The nanobody covered a patch of β-strands and adjoining loops on a thioesterase domain-containing protein from Hydrocarboniphaga effusa. This surface mixed hydrophobic side chains with polar and charged ones.

Target sequence: MQPHPIGTTLSVEALDAIIATSPFNVWLGQQVQSIGDDGIVVRVRWREEFVGAAATGHAHGGIFAALVNSCGCYAVAAKLGRTVPTVDLRCDFHRPGKPGDLLVAAHVVKLGRTLANVDVMIRDERGQHLASGRAVYLTQP

Starting nanobody: QVQLVESGGGLVQVGGSLRLSCVVSGSYSSYALIGWYRQAPGKRREMVADILDETWIRYAGSVKGRFTISRDNAKKTSYLQMNNVKPEDTGVYYCRLDYLKDYWGQGTQVTVSS

The predicted pose of the binder on its target:
Amino acid sequence: MQPHPIGTTLSVEALDAIIATSPFNVWLGQQVQSIGDDGIVVRVRWREEFVGAAATGHAHGGIFAALVNSCGCYAVAAKLGRTVPTVDLRCDFHRPGKPGDLLVAAHVVKLGRTLANVDVMIRDERGQHLASGRAVYLTQP
Amino acid sequence: QVQLVESGGGLVQVGGSLRLSCVVSGSYSSYALIGWYRQAPGKRREMVADILDETWIRYAGSVKGRFTISRDNAKKTSYLQMNNVKPEDTGVYYCRLDYLKDYWGQGTQVTVSS
Repeated sequence: MQPHPIGTTLSVEALDAIIATSPFNVWLGQQVQSIGDDGIVVRVRWREEFVGAAATGHAHGGIFAALVNSCGCYAVAAKLGRTVPTVDLRCDFHRPGKPGDLLVAAHVVKLGRTLANVDVMIRDERGQHLASGRAVYLTQP
Repeated sequence: QVQLVESGGGLVQVGGSLRLSCVVSGSYSSYALIGWYRQAPGKRREMVADILDETWIRYAGSVKGRFTISRDNAKKTSYLQMNNVKPEDTGVYYCRLDYLKDYWGQGTQVTVSS
């Protein structure tokens, strides 16, 4: 049985099942909103554990970096039917994250036999751009 | 290079309609957020509407029910349909494309007269 041909886009239900196998990513609270031809949109519910600085209530930057990594990987997984290891990522922080849901858009820029490149944009529920990232994943089996 | 060109502005009577267009040249992604903002003289630029896809379409309270934002990814174009316009809708309307960084158009003037 072949689970998925290379390049086949998963349903939201199938991608959710893959996410559910990762305790860390379940903890992050990722809710896949849509899967398109070359990317995904994910909503992330705010939780108090995201706070990095108690005085301001602002999110820890590590949460954004984690979302770049995870949502980027799931954008590739939506195409491949499997997760892939991260080679590297870069996260740029633009604005502080205040309490409220996050909207993460992950765009698969290149899906090759060896590597995939993904752009990730993280926004708050007001459309403010909080962070952006680029990630590279190893697609070689 | 990314450039945004707004068009469709002009003079419109109270209660009338106007359709603005924003054409993006250069790099474009369906995963970029496209927004329309406006600025009246002496006021701050404010969000009017933005759109990512069918799961993310937002309107400022002052325009909800009167304005409609849409996007055509094949034409790299966003539209703002302005119906039942009011004097307070007067201002310069700017298109914004937000991806890894944001880009702004030069704006188009909308003037609502009674």

Residues were numbered sequentially along each chain, not by an antibody scheme. All structures and outcomes came from computer predictions assessed at the interface, not from measurements. Every swap was made in the binder, and each variant was built on and compared with the incumbent, the best design so far.

## Variant 1: Y31N+D98I

Binder Y31, in CDR1, lay against target D38, G39, I40, V41, A105 and H107 and hydrogen-bonded to the G39 backbone. Binder D98, in CDR3, formed a salt bridge with target R123 and a hydrogen bond with H129. The variant was predicted to bind far worse, with no reliable pose. Losing the ring, the charge or both could have been responsible.

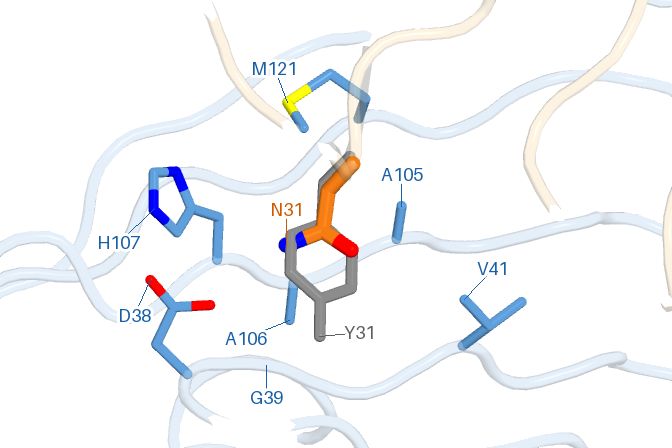
Y31N is overlaid on the incumbent's pose near target G39, V41 and H107, with the old side chain gray, the new one orange and target residues blue. These views use one predicted model apiece and draw its polar contacts as dashes; the text counts only contacts that most of the models share.

## Variant 2: Y31F+A32K+Y99W

Alongside Y31, this changed binder A32, which grazed target R123, and Y99, which hydrogen-bonded to target H107 and D119 and rested on M121. The modelled interaction became much weaker, and the binder could not be placed with confidence. Lysine near an arginine may have been repelled, but both tyrosine hydroxyls had also gone.

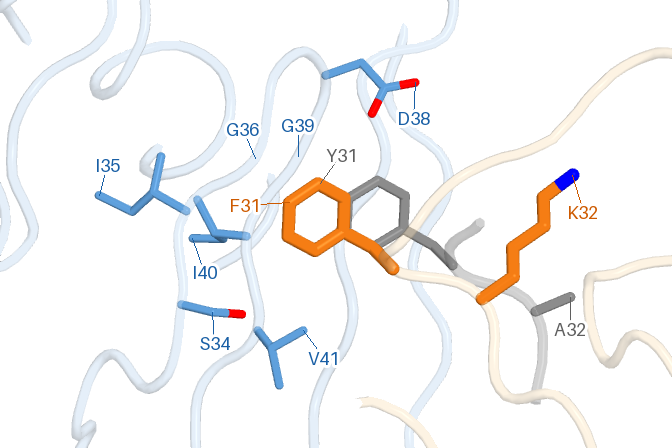
Y31F and A32K are shown with target D38, G39 and V41.

## Variant 3: R58F+Y99W

Binder R58, in CDR2, leaned on target R126 and hydrogen-bonded to its backbone, while Y99 engaged target H107 and D119. Predicted binding fell sharply, leaving no dependable pose. Phenylalanine could not supply arginine's hydrogen bond, and tryptophan may have been too bulky.

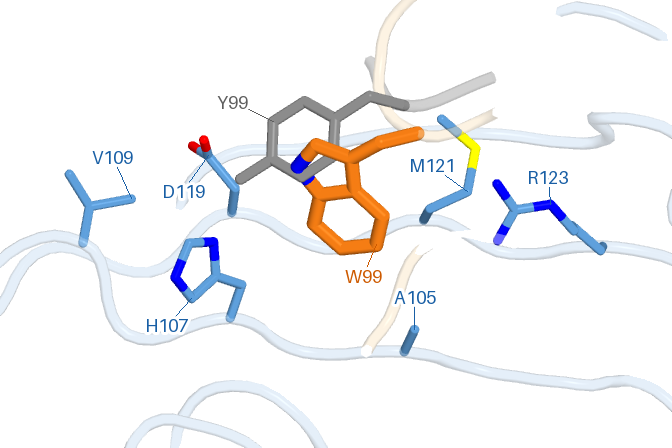
Y99W is shown with target H107, D119 and M121.

## Variant 4: S29E+L52I

Binder S29 hydrogen-bonded to target H107, and binder L52 sat against target V41 and L103. This pair was predicted to bind much worse. Both new side chains only skimmed the surface, and CDR3 lost contacts with target H129 and D119. Even leucine's isomer may have had an unsuitable shape here.

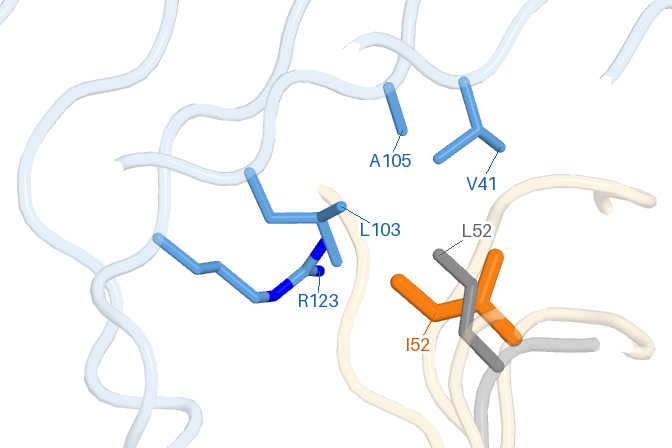
L52I is shown with target V41, L103 and R123.

## Variant 5: Y31G+R58K

Binder Y31 covered the patch around target V41, and R58 held the target R126 backbone. The modelled interaction weakened greatly. G31 made only a backbone hydrogen bond to target R123, K58 brushed target E125, and binder Y99 lost its bond to target H107. Leaving the hydrophobic patch uncovered was a plausible cause.

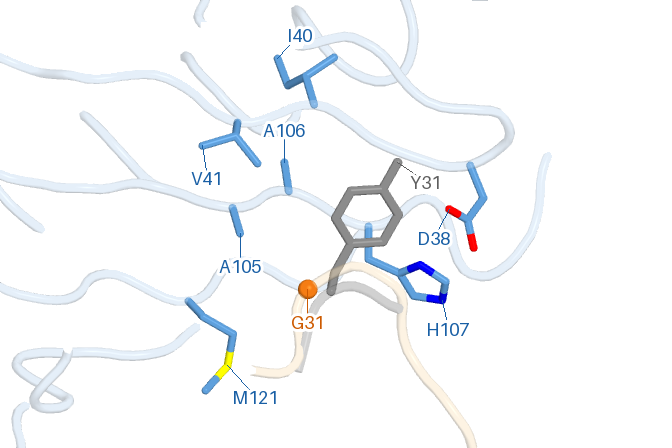
Y31G is shown with target I40, V41 and A105.

## Variant 6: Y31F+D98M

Binder Y31 donated a hydrogen bond to target G39, and D98 paired with target R123. Predicted binding was far worse, and no convincing pose emerged. Both replacements were nonpolar, so the loss of either polar anchor might have mattered.

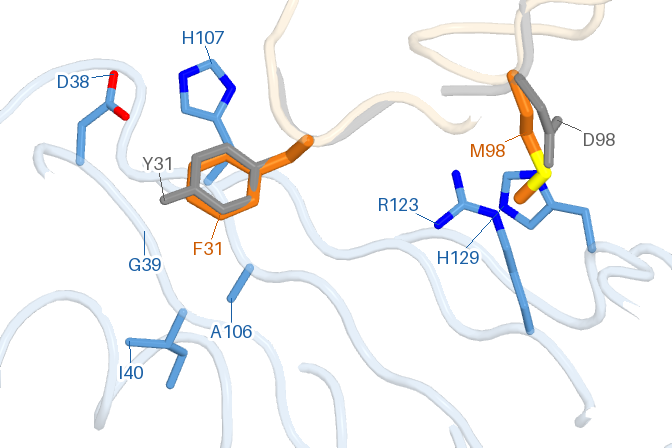
Y31F and D98M are overlaid on the incumbent's pose near target G39, R123 and H129.

## Variant 7: E54D+Y99F

Binder E54, in CDR2, scarcely reached target S34, whereas Y99 hydrogen-bonded to target H107 and D119. The modelled interaction was much weaker, with the binder's placement uncertain. Phenylalanine lacked the hydroxyl, but its effect could not be separated from that of the shortened acid.

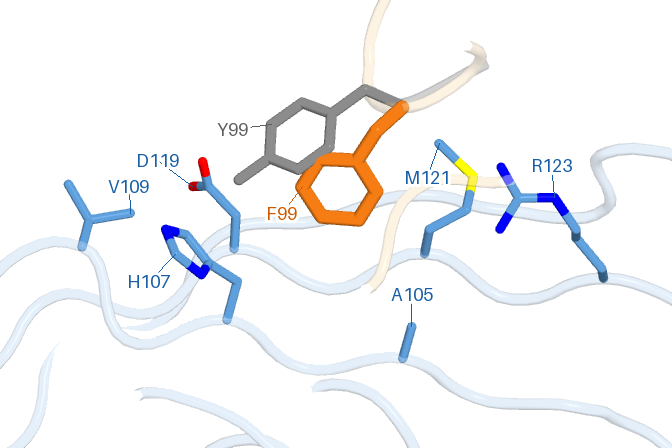
Y99F is shown with target H107, D119 and M121.

## Variant 8: Y31F+Y99L

Both binder tyrosines touched target H107, with Y31 also bonding to target G39 and Y99 to target D119. The variant was predicted to bind far worse and had no trustworthy pose. Leucine may have been a poor substitute for a flat ring, although Y31F was also present.

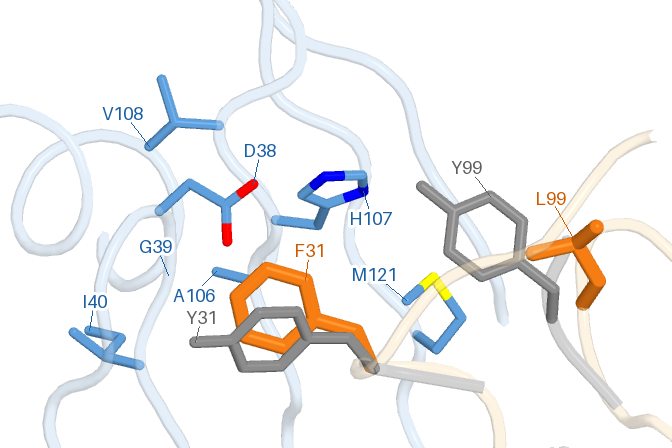
Y31F and Y99L are overlaid on the incumbent's pose near target G39, H107 and M121.

## Variant 9: Y31T+R58K+Y99F

Binder Y31 lay over target G39 and V41, R58 held target R126, and Y99 bonded to target H107 and D119. The modelled interaction got stronger, and this variant became the incumbent.

T31 nestled against target G39, I40, V41 and A105, while F99 spread across target A105, H107, D119, V120 and M121. K58 just reached target E125, and binder S30 gained hydrogen bonds to target D38. The smaller threonine may have let CDR1 settle closer. R58K and Y99F had each appeared in a weaker variant, so their value seemed to depend on the accompanying swaps.

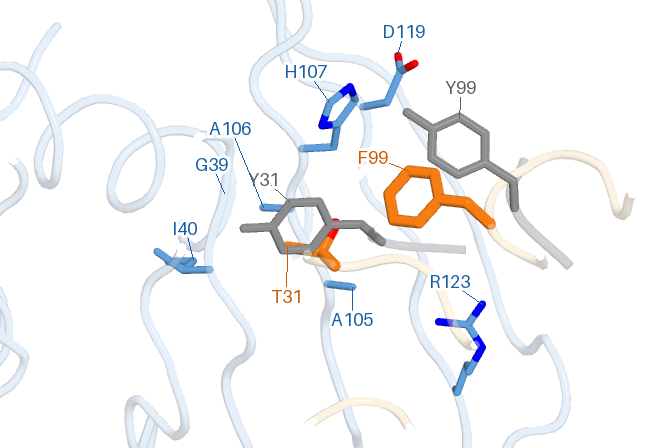
Y31T and Y99F are shown with target G39, A105, H107 and D119.

## Variant 10: A32S+K101Y

Neither binder A32 nor K101, in CDR3, kept steady contact with the target in the incumbent. The variant was predicted to bind better, and both swaps were carried forward. The new residues also made no lasting contact. Elsewhere, binder S29 gained a hydrogen bond to target D38 and binder D53 settled against target Q33, while T31 slipped off target V41 and A105. The benefit was presumably indirect, perhaps through loop shape.

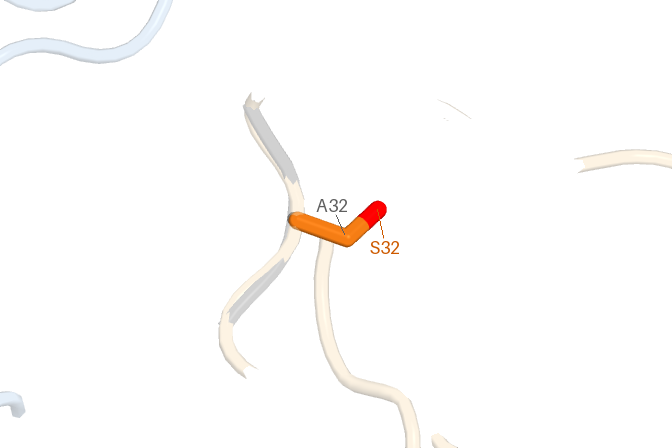
A32S is shown with no target residue close enough to be drawn.

## Variant 11: T31V+T55S

Binder T31 now touched target G39 and I40, and binder T55, in CDR2, lay against target Q33 and hydrogen-bonded to it. Predicted binding improved, making this the incumbent. V31 extended its contacts to target V41, A105 and H107, while S55 stayed on Q33 without the hydrogen bond. Valine kept threonine's branched shape but had a methyl in place of the hydroxyl, which probably suited the hydrophobic patch, though neither swap was tested alone.

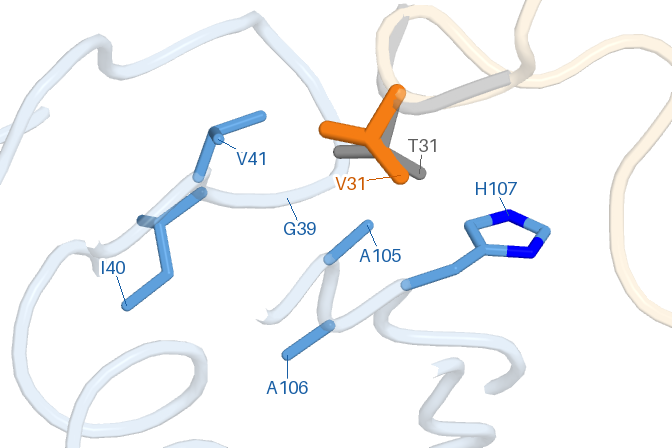
T31V is shown with target I40, V41, A105 and H107.

## Variant 12: V31L+S55Q

Binder V31 occupied the patch between target G39 and H107, and S55 rested on target Q33. A much weaker modelled interaction followed. L31 reached target D38 but lost V41 and H107, while Q55 gained a hydrogen bond to the target Q33 backbone. Leucine's longer, differently branched side chain may have fitted less snugly.

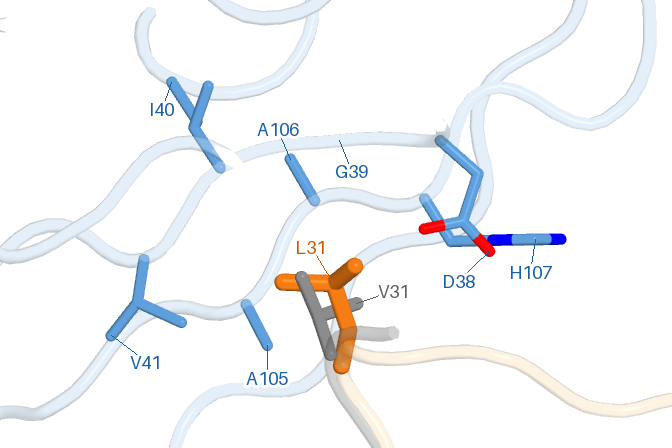
V31L is shown with target D38, V41 and H107.

## Variant 13: D53R+Y101F

Binder D53, in CDR2, hydrogen-bonded to target Q33 and S34, while Y101 had no regular partner on the target. The variant was predicted to bind much worse, and its pose was unreliable. Replacing a short hydrogen-bond acceptor with a long cation was the likelier cause.

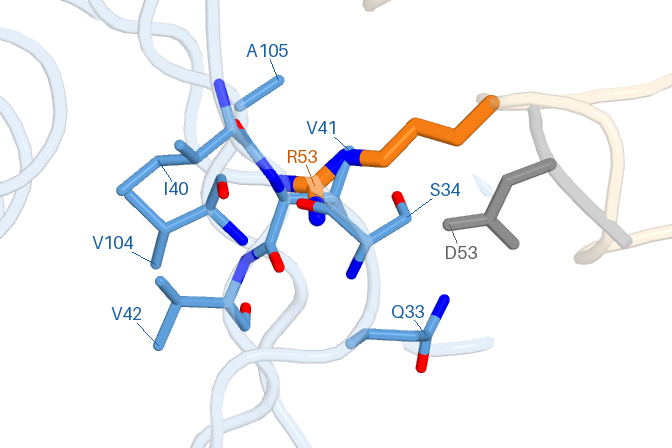
D53R is overlaid on the incumbent's pose near target Q33, S34 and V41.

## Variant 14: V31R+E54D+L100V

Binder V31 covered the patch around target V41, E54 had no lasting contact, and L100, in CDR3, touched target D119. The modelled interaction weakened sharply. R31 retained only target G39, and binder S29 lost its bond to target D38. D54 remained free and V100 still met target D119, so the poor match between arginine and a hydrophobic patch seemed the best explanation.

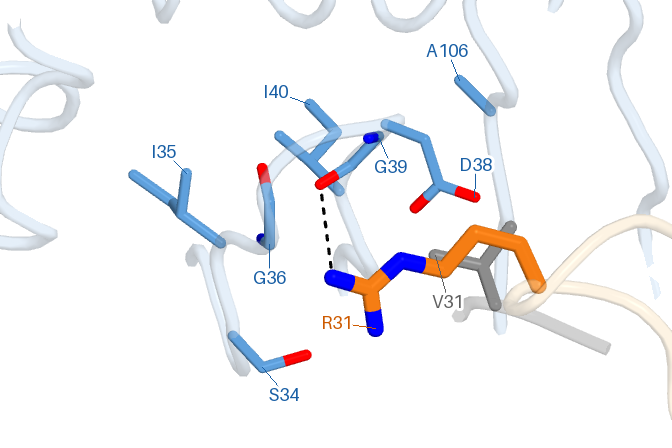
V31R is shown with target D38, G39 and I40.

## Variant 15: D53F+S55K

Binder D53 and S55 both met target Q33, and D53 also bonded to target S34. Predicted binding dropped steeply, with no credible pose. Phenylalanine could not replace the aspartate's hydrogen bonds, and both larger side chains may have crowded this strand.

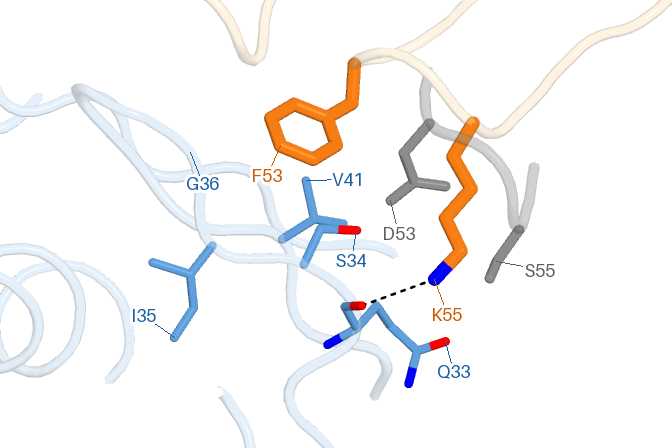
D53F and S55K are shown with target Q33, S34 and V41.

## Variant 16: D53G+S55F

Binder D53 anchored CDR2 to target Q33 and S34, with S55 also against Q33. This combination was predicted to bind far worse. G53 hardly reached target S34 and V41, while F55 lay across target Q33, V41 and L103. The added hydrophobic contact apparently did not make up for the lost hydrogen bonds.

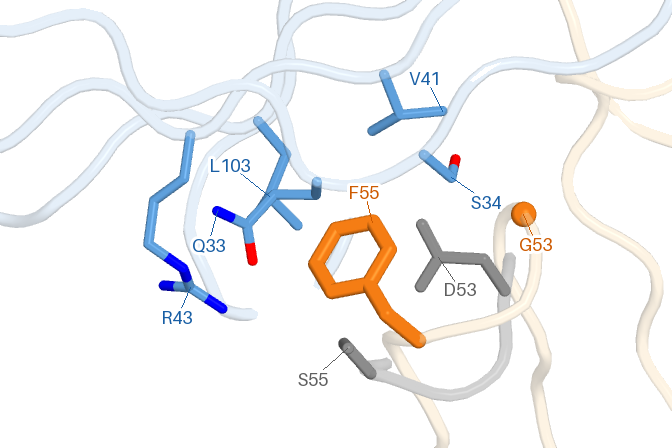
S55F and D53G are shown with target Q33, S34, V41 and L103.

## Variant 17: S30V+L100A

Binder S30 hydrogen-bonded to target D38 through both side chain and backbone, and L100 rested on target D119. The modelled interaction became far weaker. V30 touched target G36 but kept only the backbone bond, A100 merely grazed target M121, and binder D53 lost its hold on target Q33. Loosening the CDR1 and CDR3 contacts together may have shifted the binder.

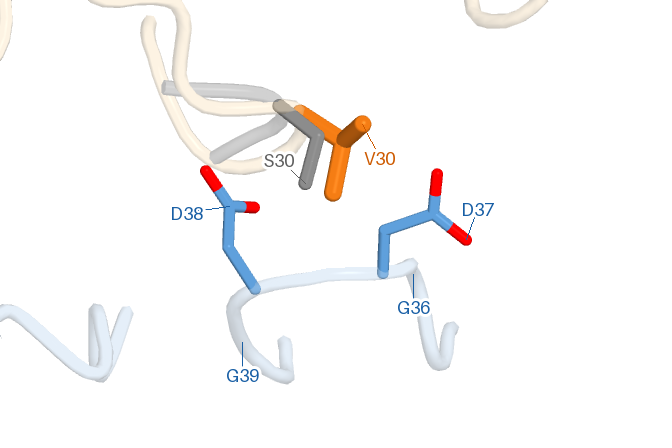
S30V is shown with target G36, D37 and D38.

## Variant 18: L52F+F99G

Binder L52 sat against target V41, and F99 spanned target A105, H107, D119, V120 and M121. Predicted binding was much worse, and no well-defined pose remained. Glycine removed a broad packing surface, while phenylalanine may have overfilled the space at binder position 52.

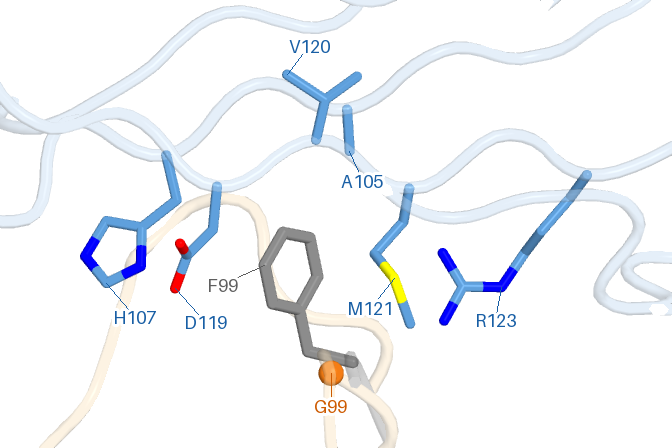
F99G is shown with target H107, D119 and M121.

## The final design and its interface

Variant 11 was the best overall, differing from the start by Y31V+A32S+T55S+R58K+Y99F+K101Y. It was predicted to bind far better than the starting nanobody, and its interface was modelled with confidence.

Final sequence: QVQLVESGGGLVQVGGSLRLSCVVSGSYSSVSLIGWYRQAPGKRREMVADILDESWIKYAGSVKGRFTISRDNAKKTSYLQMNNVKPEDTGVYYCRLDFLYDYWGQGTQVTVSS

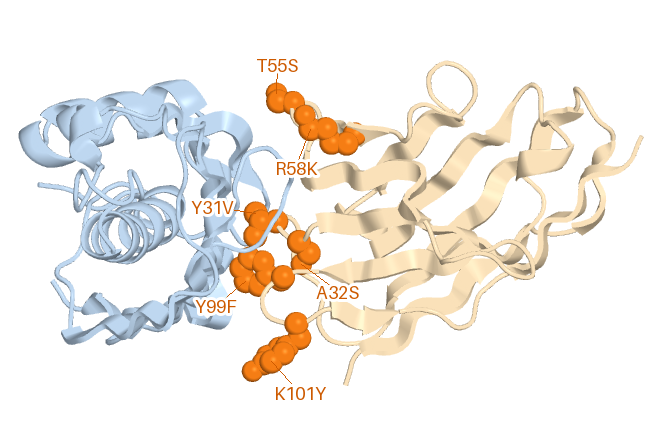
The final complex is shown with the target pale blue, the binder pale orange and side chains that differ from the start as orange spheres.

The predictions favored hydrophobic packing framed by polar anchors. At binder position 31, a compact, branched valine suited the patch formed by target G39, I40, V41, A105 and H107. At position 99, phenylalanine covered target H107, D119 and M121. Binder L52 met target V41, L33 met target R123, L100 met target D119, and W56 lay along target L103 and the E125–G127 loop.

Around these, the favored design used serines at binder positions 29 and 30 to bond with target D38, and an aspartate at 53 for target Q33 and S34, with a small serine at 55. Binder D98 paired with target R123 and bonded to H129, and K58 formed a salt bridge with target E125 in the final model.

The predictions disfavored variants that replaced binder D53, D98 or L52, put glycine, asparagine, phenylalanine, leucine or arginine at 31, enlarged 55, or put tryptophan, leucine or glycine at 99. Because swaps always came in groups, these preferences were inferences from combinations, not verdicts on single residues.